Side-chain requirements of a minibinder against a Stenotrophomonas flavin reductase

The chosen site on Stenotrophomonas flavin reductase poses a problem of mixed chemistry. Its aromatic and aliphatic side chains lie among arginines, histidines and aspartates, so a binder must cover nonpolar surface without stranding the charges beside it. All structures and outcomes here come from a structural model and are plausible predictions, unverified by experiment.

Target sequence: MDAGPALDHGRAGADVPALDLPGDATLTAAALRHAFGQYPTGVAVVTTRAEDGALRAMTINSFASLSLDPPLIMWSLCAHSLDLPLYRPGQPFGISILAAGQTAIARHFADGRLRHTPLPDAITPHASGIAVVRDAVGHLLCTVERTLPGGDHMMILGRVARVETAPGDTLAFHRGRYAHLRTP

Starting binder: MSLVEELQELERQVEAYEEGDGKLKHIFYAVQERVEEIAADGKPTEEELEALEEVEAEIWSLLLWHNGEPR

Co-folded model of the target and the binder:
């Protein structure tokens, strides 16, 4: 006697075709970093507090807006970063968008060997309890919404609770150089 | 080897850096030595300054990509 209809296990969605590229193309880390560097970015400092209350600060150029409703931003953190365990859902953090004159602050927090040392007058308390870079052109006060693996980095999604902006030119980064923008 | 040639060689080493190869610390010290040599001379050529800027650009790109923690 026949059983009822067999379930179809083999018809999940179609595979996406692979790119068919001519020639011998080798993707190296150096080639990728060079290609990524053609895209200019802003420069920001991410601030948070460890469980013992110690300030943790880091320069990034991976900040991007994601959504207005809900209000979301994203940035990425190396999967081997010593700070990665801090960035769990609910962790408060600040994004300070650096002003054109703040290259020294950017350099200080970009080096993992230097950023643990105090930089006088660079960081200031905010009424929210989250420290920020003094005199930046923008502050975003966030909590971690979630994290997502992205290969050798973790993508950090932040939910924005508050934004502040100030006038002034912004600091840029392009082809390995801290740079200033000219507006038309 | 001229200072320009030394700086260009250091630039190639940074460009060729692979995570975990252990060379980055030595490259940073070598660049620092050349910065000190330029400062002591007091009269760097335009070519020497450009070569230094190129290697520093590679270093900053590497630091930002690795969130300040290259291995």
């Amino acid at each position: 006697m026949d059983a009822g209809p067999a379930l179809d296990h083999g018809r999940a969605g179609a595979d996406v075709p692979a790119l068919d590229l001519p020639g011998d193309a080798t993707l190296t880390a150096a080639a990728l970093r060079h290609a990524f560097g053609q895209y200019p970015t802003g420069v920001a400092v991410v601030t948070t507090r460890a469980e013992d209350g110690a300030l943790r600060a880091m320069t990034i150029n991976s900040f991007a807006s994601l959504s207005l409703d809900p209000p979301l931003i994203m940035w990425s953190l190396c999967a081997h970063s010593l700070d990665l365990p801090l960035y769990r859902p609910g962790q408060p953090f600040g994004i300070s968008i650096l002003a054109a004159g703040q290259t020294a602050i950017a350099r200080h927090f970009a080096d993992g060997r230097l950023r643990h040392t105090p930089l006088p007058d660079a960081i200031t308390p905010h009424a929210s309890g989250i420290a920020v870079v003094r005199d930046a052109v923008g502050h975003l006060l966030c909590t971690v919404e979630r994290t997502l693996p992205g290969g050798d980095h973790m993508m950090i999604l932040g939910r924005v609770a508050r934004v502040e902006t100030a006038p002034g030119d912004t600091l840029a980064f392009h082809r390995g150089r801290y740079a200033h923008l000219r507006t038309p | 080897m001229s200072l320009v040639e030394e700086l260009q060689e250091l630039e190639r080493q940074v460009e060729a850096y692979e995570e975990g190869d252990g060379k980055l610390k030595h490259i940073f010290y070598a660049v620092q030595e050349r910065v000190e040599e330029i400062a002591a001379d007091g009269k760097p050529t335009e070519e020497e300054l450009e070569a230094l800027e190129e290697v520093e650009a590679e270093i900053w790109s590497l630091l930002l990509w690795h969130n300040g923690e290259p291995r």

The 71-residue binder has three helices and initially engages mainly through the third, which carries W60, L64 and W65, and through the C-terminal tail. Each mutant is compared with the parent, the best design up to that point. Replacements always refer to the binder, and the target's residues are identified as such.

1. The mutant E53I, S61A, L63D, E69S is predicted to bind far worse, and no reliable complex emerges. In the parent, E69 hydrogen-bonds to target S81 and the L82 backbone and forms a salt bridge with target R115, while the other replaced residues only graze the surface. Serine lacks glutamate's reach and charge, but the loss cannot be assigned to one replacement.

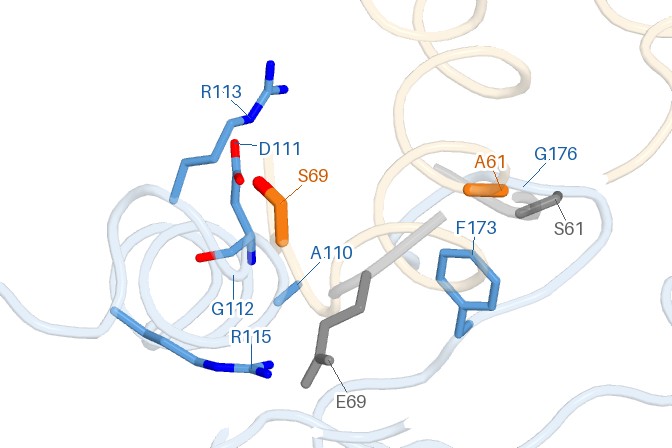
E69S and S61A near target R115 and F173, with the mutant laid onto the earlier pose (old side chains gray, new ones orange, target residues blue). Dashes in these pictures mark polar contacts in a single prediction; the discussion ignores those that don't recur across predictions.

2. E54D, E56R, L64Q and N67R together signal a large loss of predicted affinity, again without a dependable pose. The parent's L64 packs against target T59, N61 and F173, and its N67 fits against target M58, L77 and C78, hydrogen-bonding to the C78 backbone. Polar glutamine and long arginine may suit these places poorly. E54D also shortens the acid that pairs with target R177.

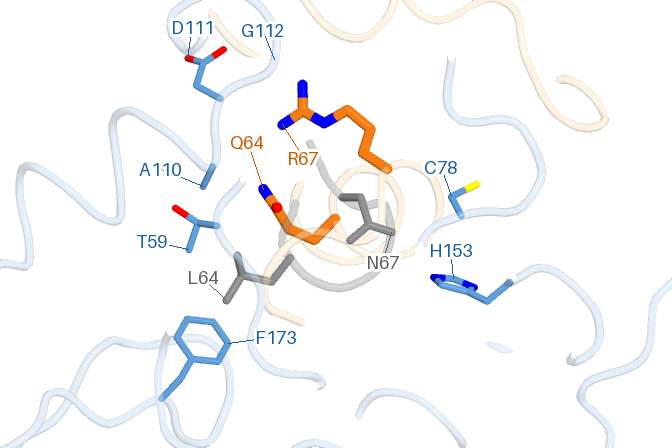
N67R and L64Q among target T59, C78, H153 and F173.

3. L63D is a probable impairment of binding, and a large one. Leucine only brushes target A110, and aspartate brushes both A110 and D111. Binder W60 loses its packing on A110, and binder N67 its backbone hydrogen bond to target R115. Placing a carboxylate beside the acidic D111 plausibly unsettles the region. This replacement alone could account for much of the first mutant's loss.

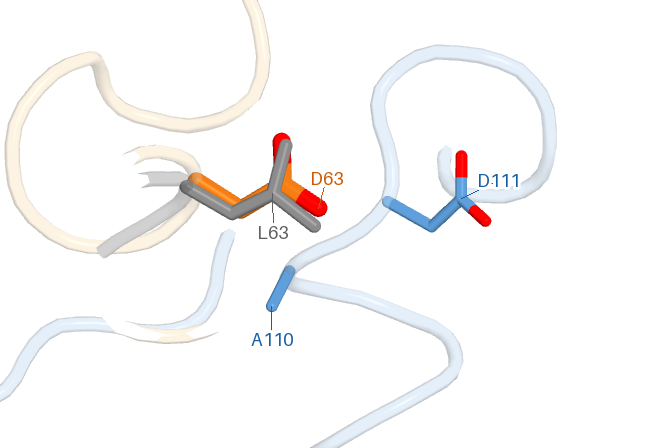
L63D beside target A110 and D111.

4. Against the parent, E11L, Y29R, W60T and L62Y are predicted to give a poorer binder. The indole of W60 spans target R107, A110, F173 and Y178, whereas the small threonine reaches only F173, a likely cost. Y62 rests on target R33 as leucine does, and positions 11 and 29 make no lasting contact before or after.

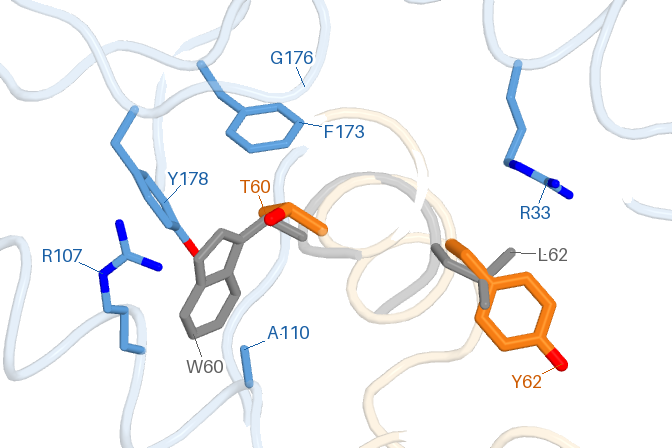
W60T and L62Y with target R33, R107, A110, F173 and Y178.

5. The L62E mutant is expected to bind about as well as the parent. Glutamate keeps the packing on target R33 and adds a salt bridge to it, while binder E19 loses its hydrogen bond to target H80. An exposed ion pair may recover little more than the cost of desolvating it. The starting design remains the parent.

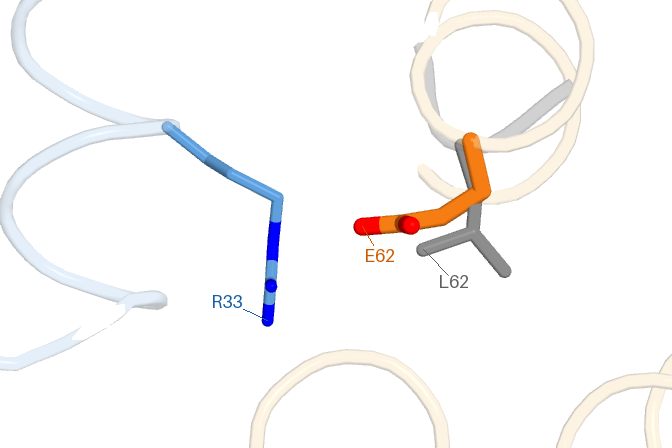
L62E beside target R33.

6. E15Y points to a gain in predicted affinity. The first-helix glutamate only skims target A30 and R33, whereas tyrosine packs against target A30 and H34. Binder E18 also settles onto target A29 and A30 and pairs with R33. The ring appears to seat this helix on the target, outweighing the loss of the bonds from binder E19 to target H80 and binder E54 to target R177. This mutant becomes the parent.

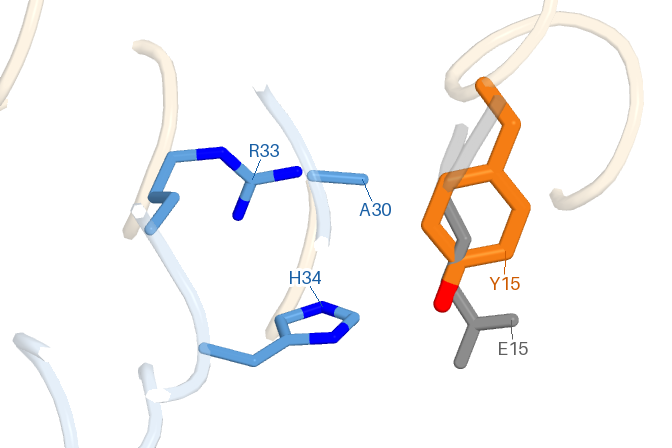
E15Y with target A30, R33 and H34.

7. E18Q, E19Y, E53K and E56G probably impair binding severely. Neutral Q18 keeps neither the salt bridge to target R33 nor the packing on A29 and A30, and Y19 lies against target H80 instead of near T28. The second helix loses contacts with target D111 and R113. K53 brings a positive charge near target R177, and glycine may destabilize the third helix, so several causes are possible.

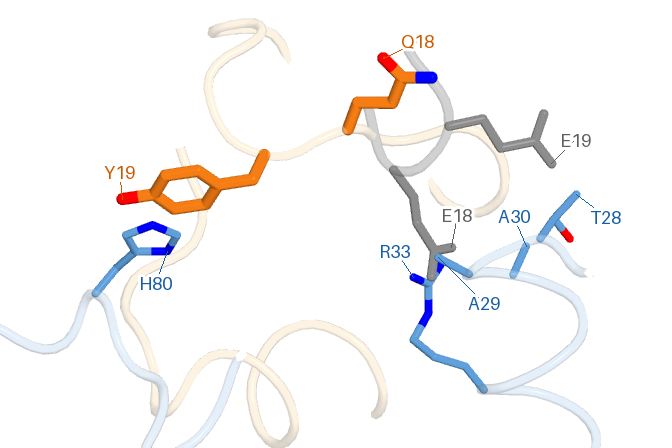
E18Q and E19Y with target T28, A29, A30, R33 and H80.

8. Relative to the parent, E36S, S61L, L64V and H66R are predicted to leave a much poorer binder. S36 gives up a salt bridge with target R113, and L61 trades a hydrogen bond to target R33 for packing on R33, H34 and G176. V64 retains target N61 and F173 but loses T59, while R66 scarcely reaches target C78. Binder E18 also disengages, suggesting that the added bulk at 61 does not repay the lost polar contacts.

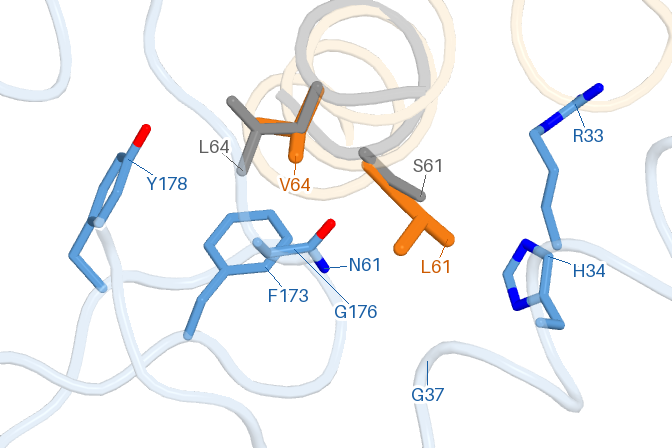
L64V and S61L with target R33, H34, N61, F173 and G176.

9. With E19D alone, the design is predicted to bind worse. Glutamate lightly touches target T28, and the shorter aspartate lightly touches target H80 instead. Binder E18 loses its hold on target A29, A30 and R33, although binder E54 regains target R177. The cost seems to come from a displaced first helix, since position 19 has little contact of its own to lose.

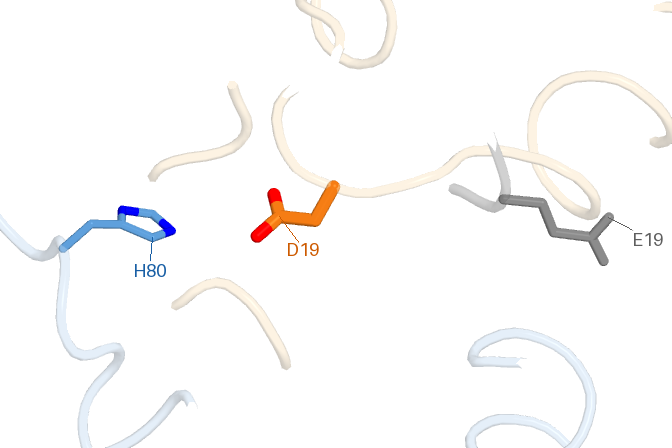
E19D near target H80, with the old binder laid onto the new pose.

10. Q13N, Y15Q, Y29R and L62Y indicate a steep fall in computed affinity. Q15 only grazes target A30, where tyrosine packs on A30 and H34, and the contacts of binder E18 disappear. R29 loses the parent's packing on target R113 and may be repelled by it. Y62 makes little contact with target R33, and position 13 stays clear of the target. The result agrees with a role for the ring at 15 without isolating it.

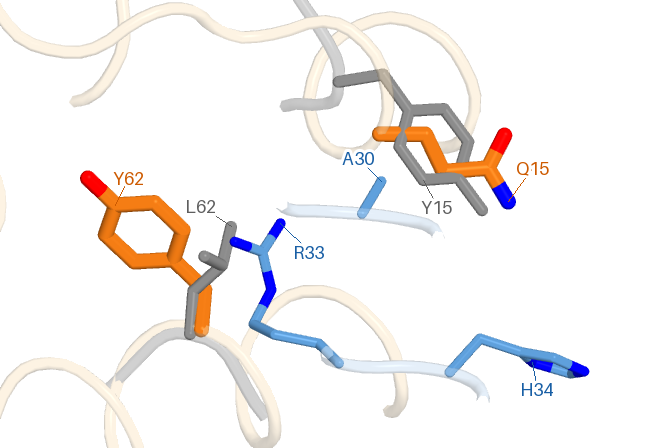
Y15Q and L62Y with target A30, R33 and H34.

11. The combination E56R, W60L, S61M, L62S is probably neutral for binding. L60 keeps target F173 and Y178 but releases R107 and A110. M61 gives up the hydrogen bond to target R33 and packs on target F173, R175 and G176, while R56 and S62 make no persistent contact. Methionine may make up for the smaller residue at 60, so tryptophan seems dispensable in this setting. The parent is retained.

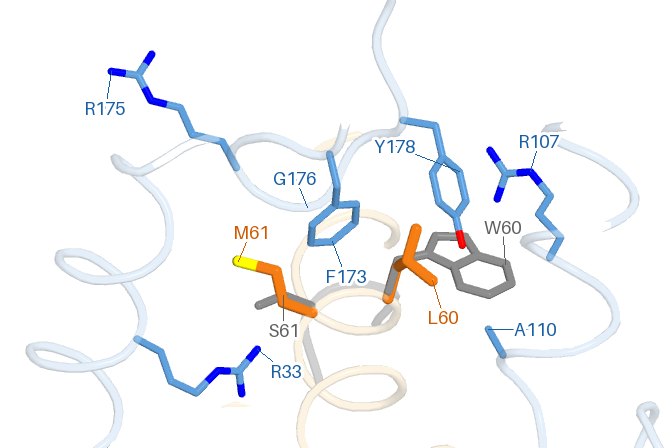
W60L and S61M with target R107, F173, R175, G176 and Y178.

12. Compared with the parent, E53T leaves predicted binding essentially unchanged. Threonine packs against target R177, which glutamate only brushes, and the other contacts hold. This peripheral contact apparently adds little, and the replacement is not kept.

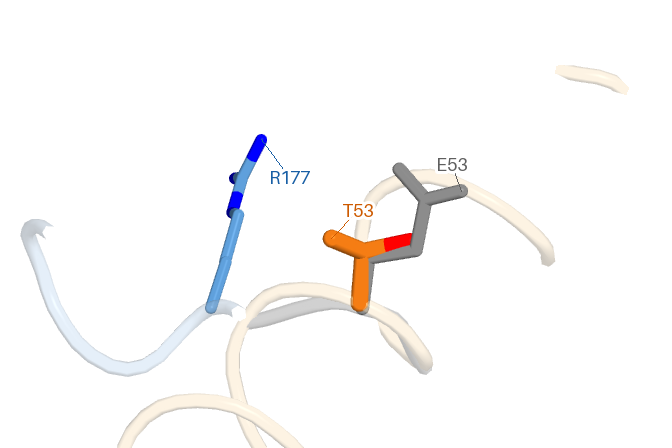
E53T beside target R177.

13. The L63H mutant is modelled as binding much like the parent and is not carried forward. Where leucine hardly meets target A110, histidine hydrogen-bonds to its backbone and packs on A110 and D111. Binder N67 loses its backbone bond to target R115, perhaps cancelling the benefit. The contrast with L63D suggests that this position accepts polarity but resists negative charge.

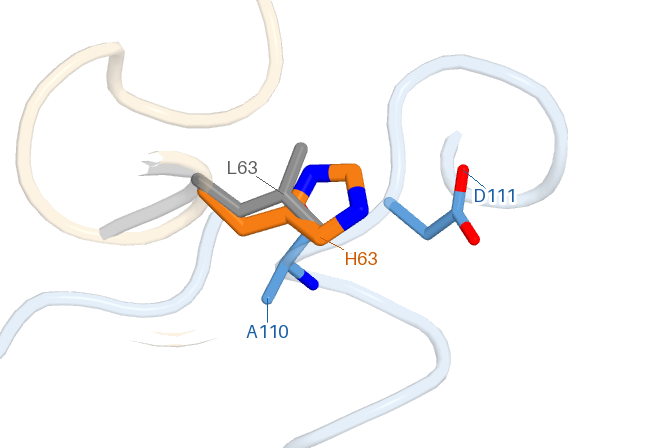
L63H beside target A110 and D111.

14. E58L, W60F, E69R and R71E register a large predicted loss of affinity. L58 forfeits the salt bridge to target R33 and the hydrogen bond to H34, and F60 keeps only target R107 and F173. R69 abandons the bonds to target H80, S81, L82 and R115, and E71 leaves H80. Charge reversal beside R115 is a plausible cause, though all four replacements remove contacts.

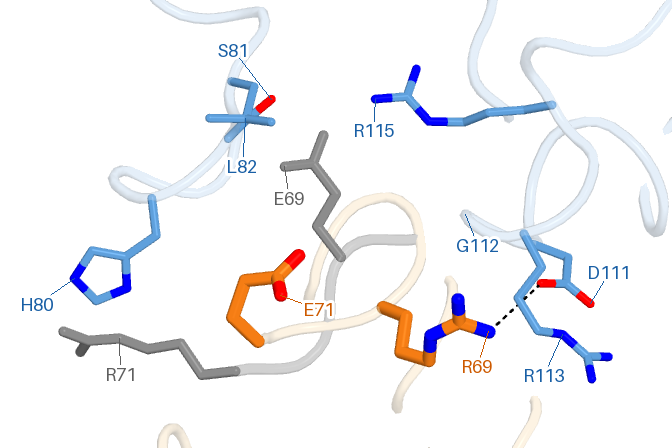
E69R and R71E with target H80, S81, L82 and R115.

15. G68R is probably very damaging to binding, and the model finds no convincing placement for it. The parent's glycine makes a backbone-to-backbone hydrogen bond with target G112. So close an approach may leave no room for a side chain, or may require a backbone conformation that favors glycine.

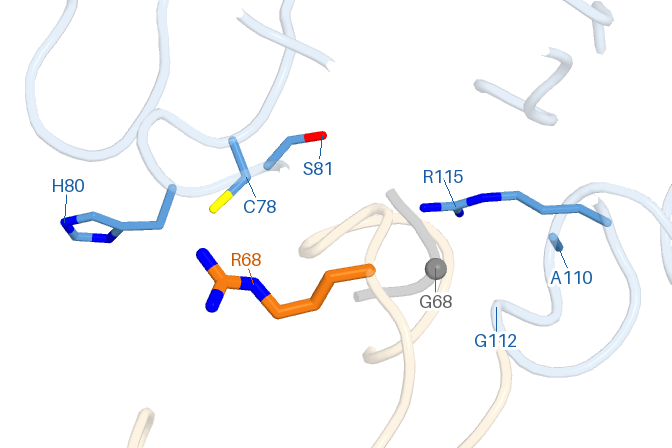
G68R among target C78, H80, G112 and R115.

16. Against the parent, E18D, E19D, L24N and L62F are predicted to give a better binder, and all are adopted. D18 keeps target A29 but loses A30 and the R33 salt bridge. D19 now packs on target T28 and hydrogen-bonds to the A29 backbone. F62 packs on target R33 as leucine does, and position 24 remains off the interface. Binder E54 regains target R177, while binder L64 loses target T59. Since E19D is unfavorable alone, its fit here appears to depend on the accompanying replacements, and none can be credited singly.

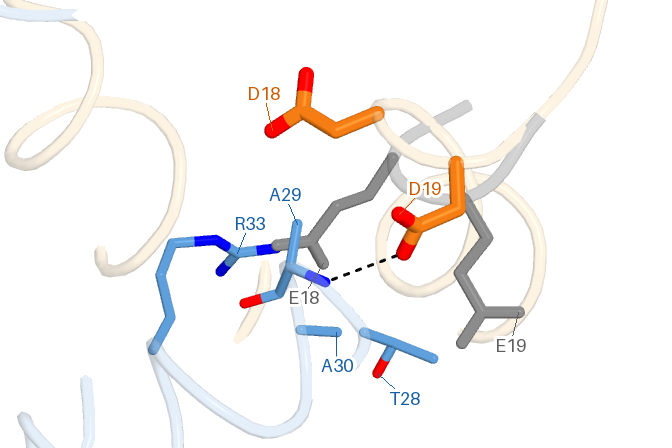
E18D and E19D with target T28, A29, A30 and R33.

This last mutant is the best design overall. It carries E15Y, E18D, E19D, L24N and L62F, and is predicted to bind far better than the start, with a confidently modelled interface.

Final binder: MSLVEELQELERQVYAYDDGDGKNKHIFYAVQERVEEIAADGKPTEEELEALEEVEAEIWSFLLWHNGEPR

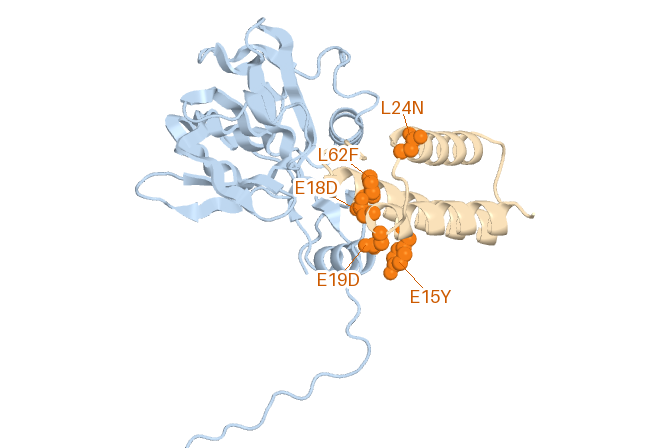
The final complex, with the target pale blue, the binder pale orange and side chains differing from the start as orange spheres.

The predictions favor a nonpolar core on the binder's third helix. W60 and L64 cover target F173, although leucine can serve at 60 in a mutant with methionine at 61. W65, never varied, lies against target F36 and H153. The tail appears to need glycine at 68 beside target G112. It probably also needs a compact amide at 67 for the target C78 backbone and an acid at 69 for target S81 and R115, though these were changed only in combination.

At the periphery, the clearest predicted benefit is tyrosine at 15, against target A30. Aspartates at 18 and 19 suit target T28 and A29 in the final combination. Binder E33 and E36 pair with target R113, and binder E58 with target R33, while positions 53 and 62 tolerate varied chemistry. The predictions argue against aspartate at 63 beside target D111, arginine at 68, and E19D on its own, and they give no reason to expect that an extra contact will by itself strengthen binding.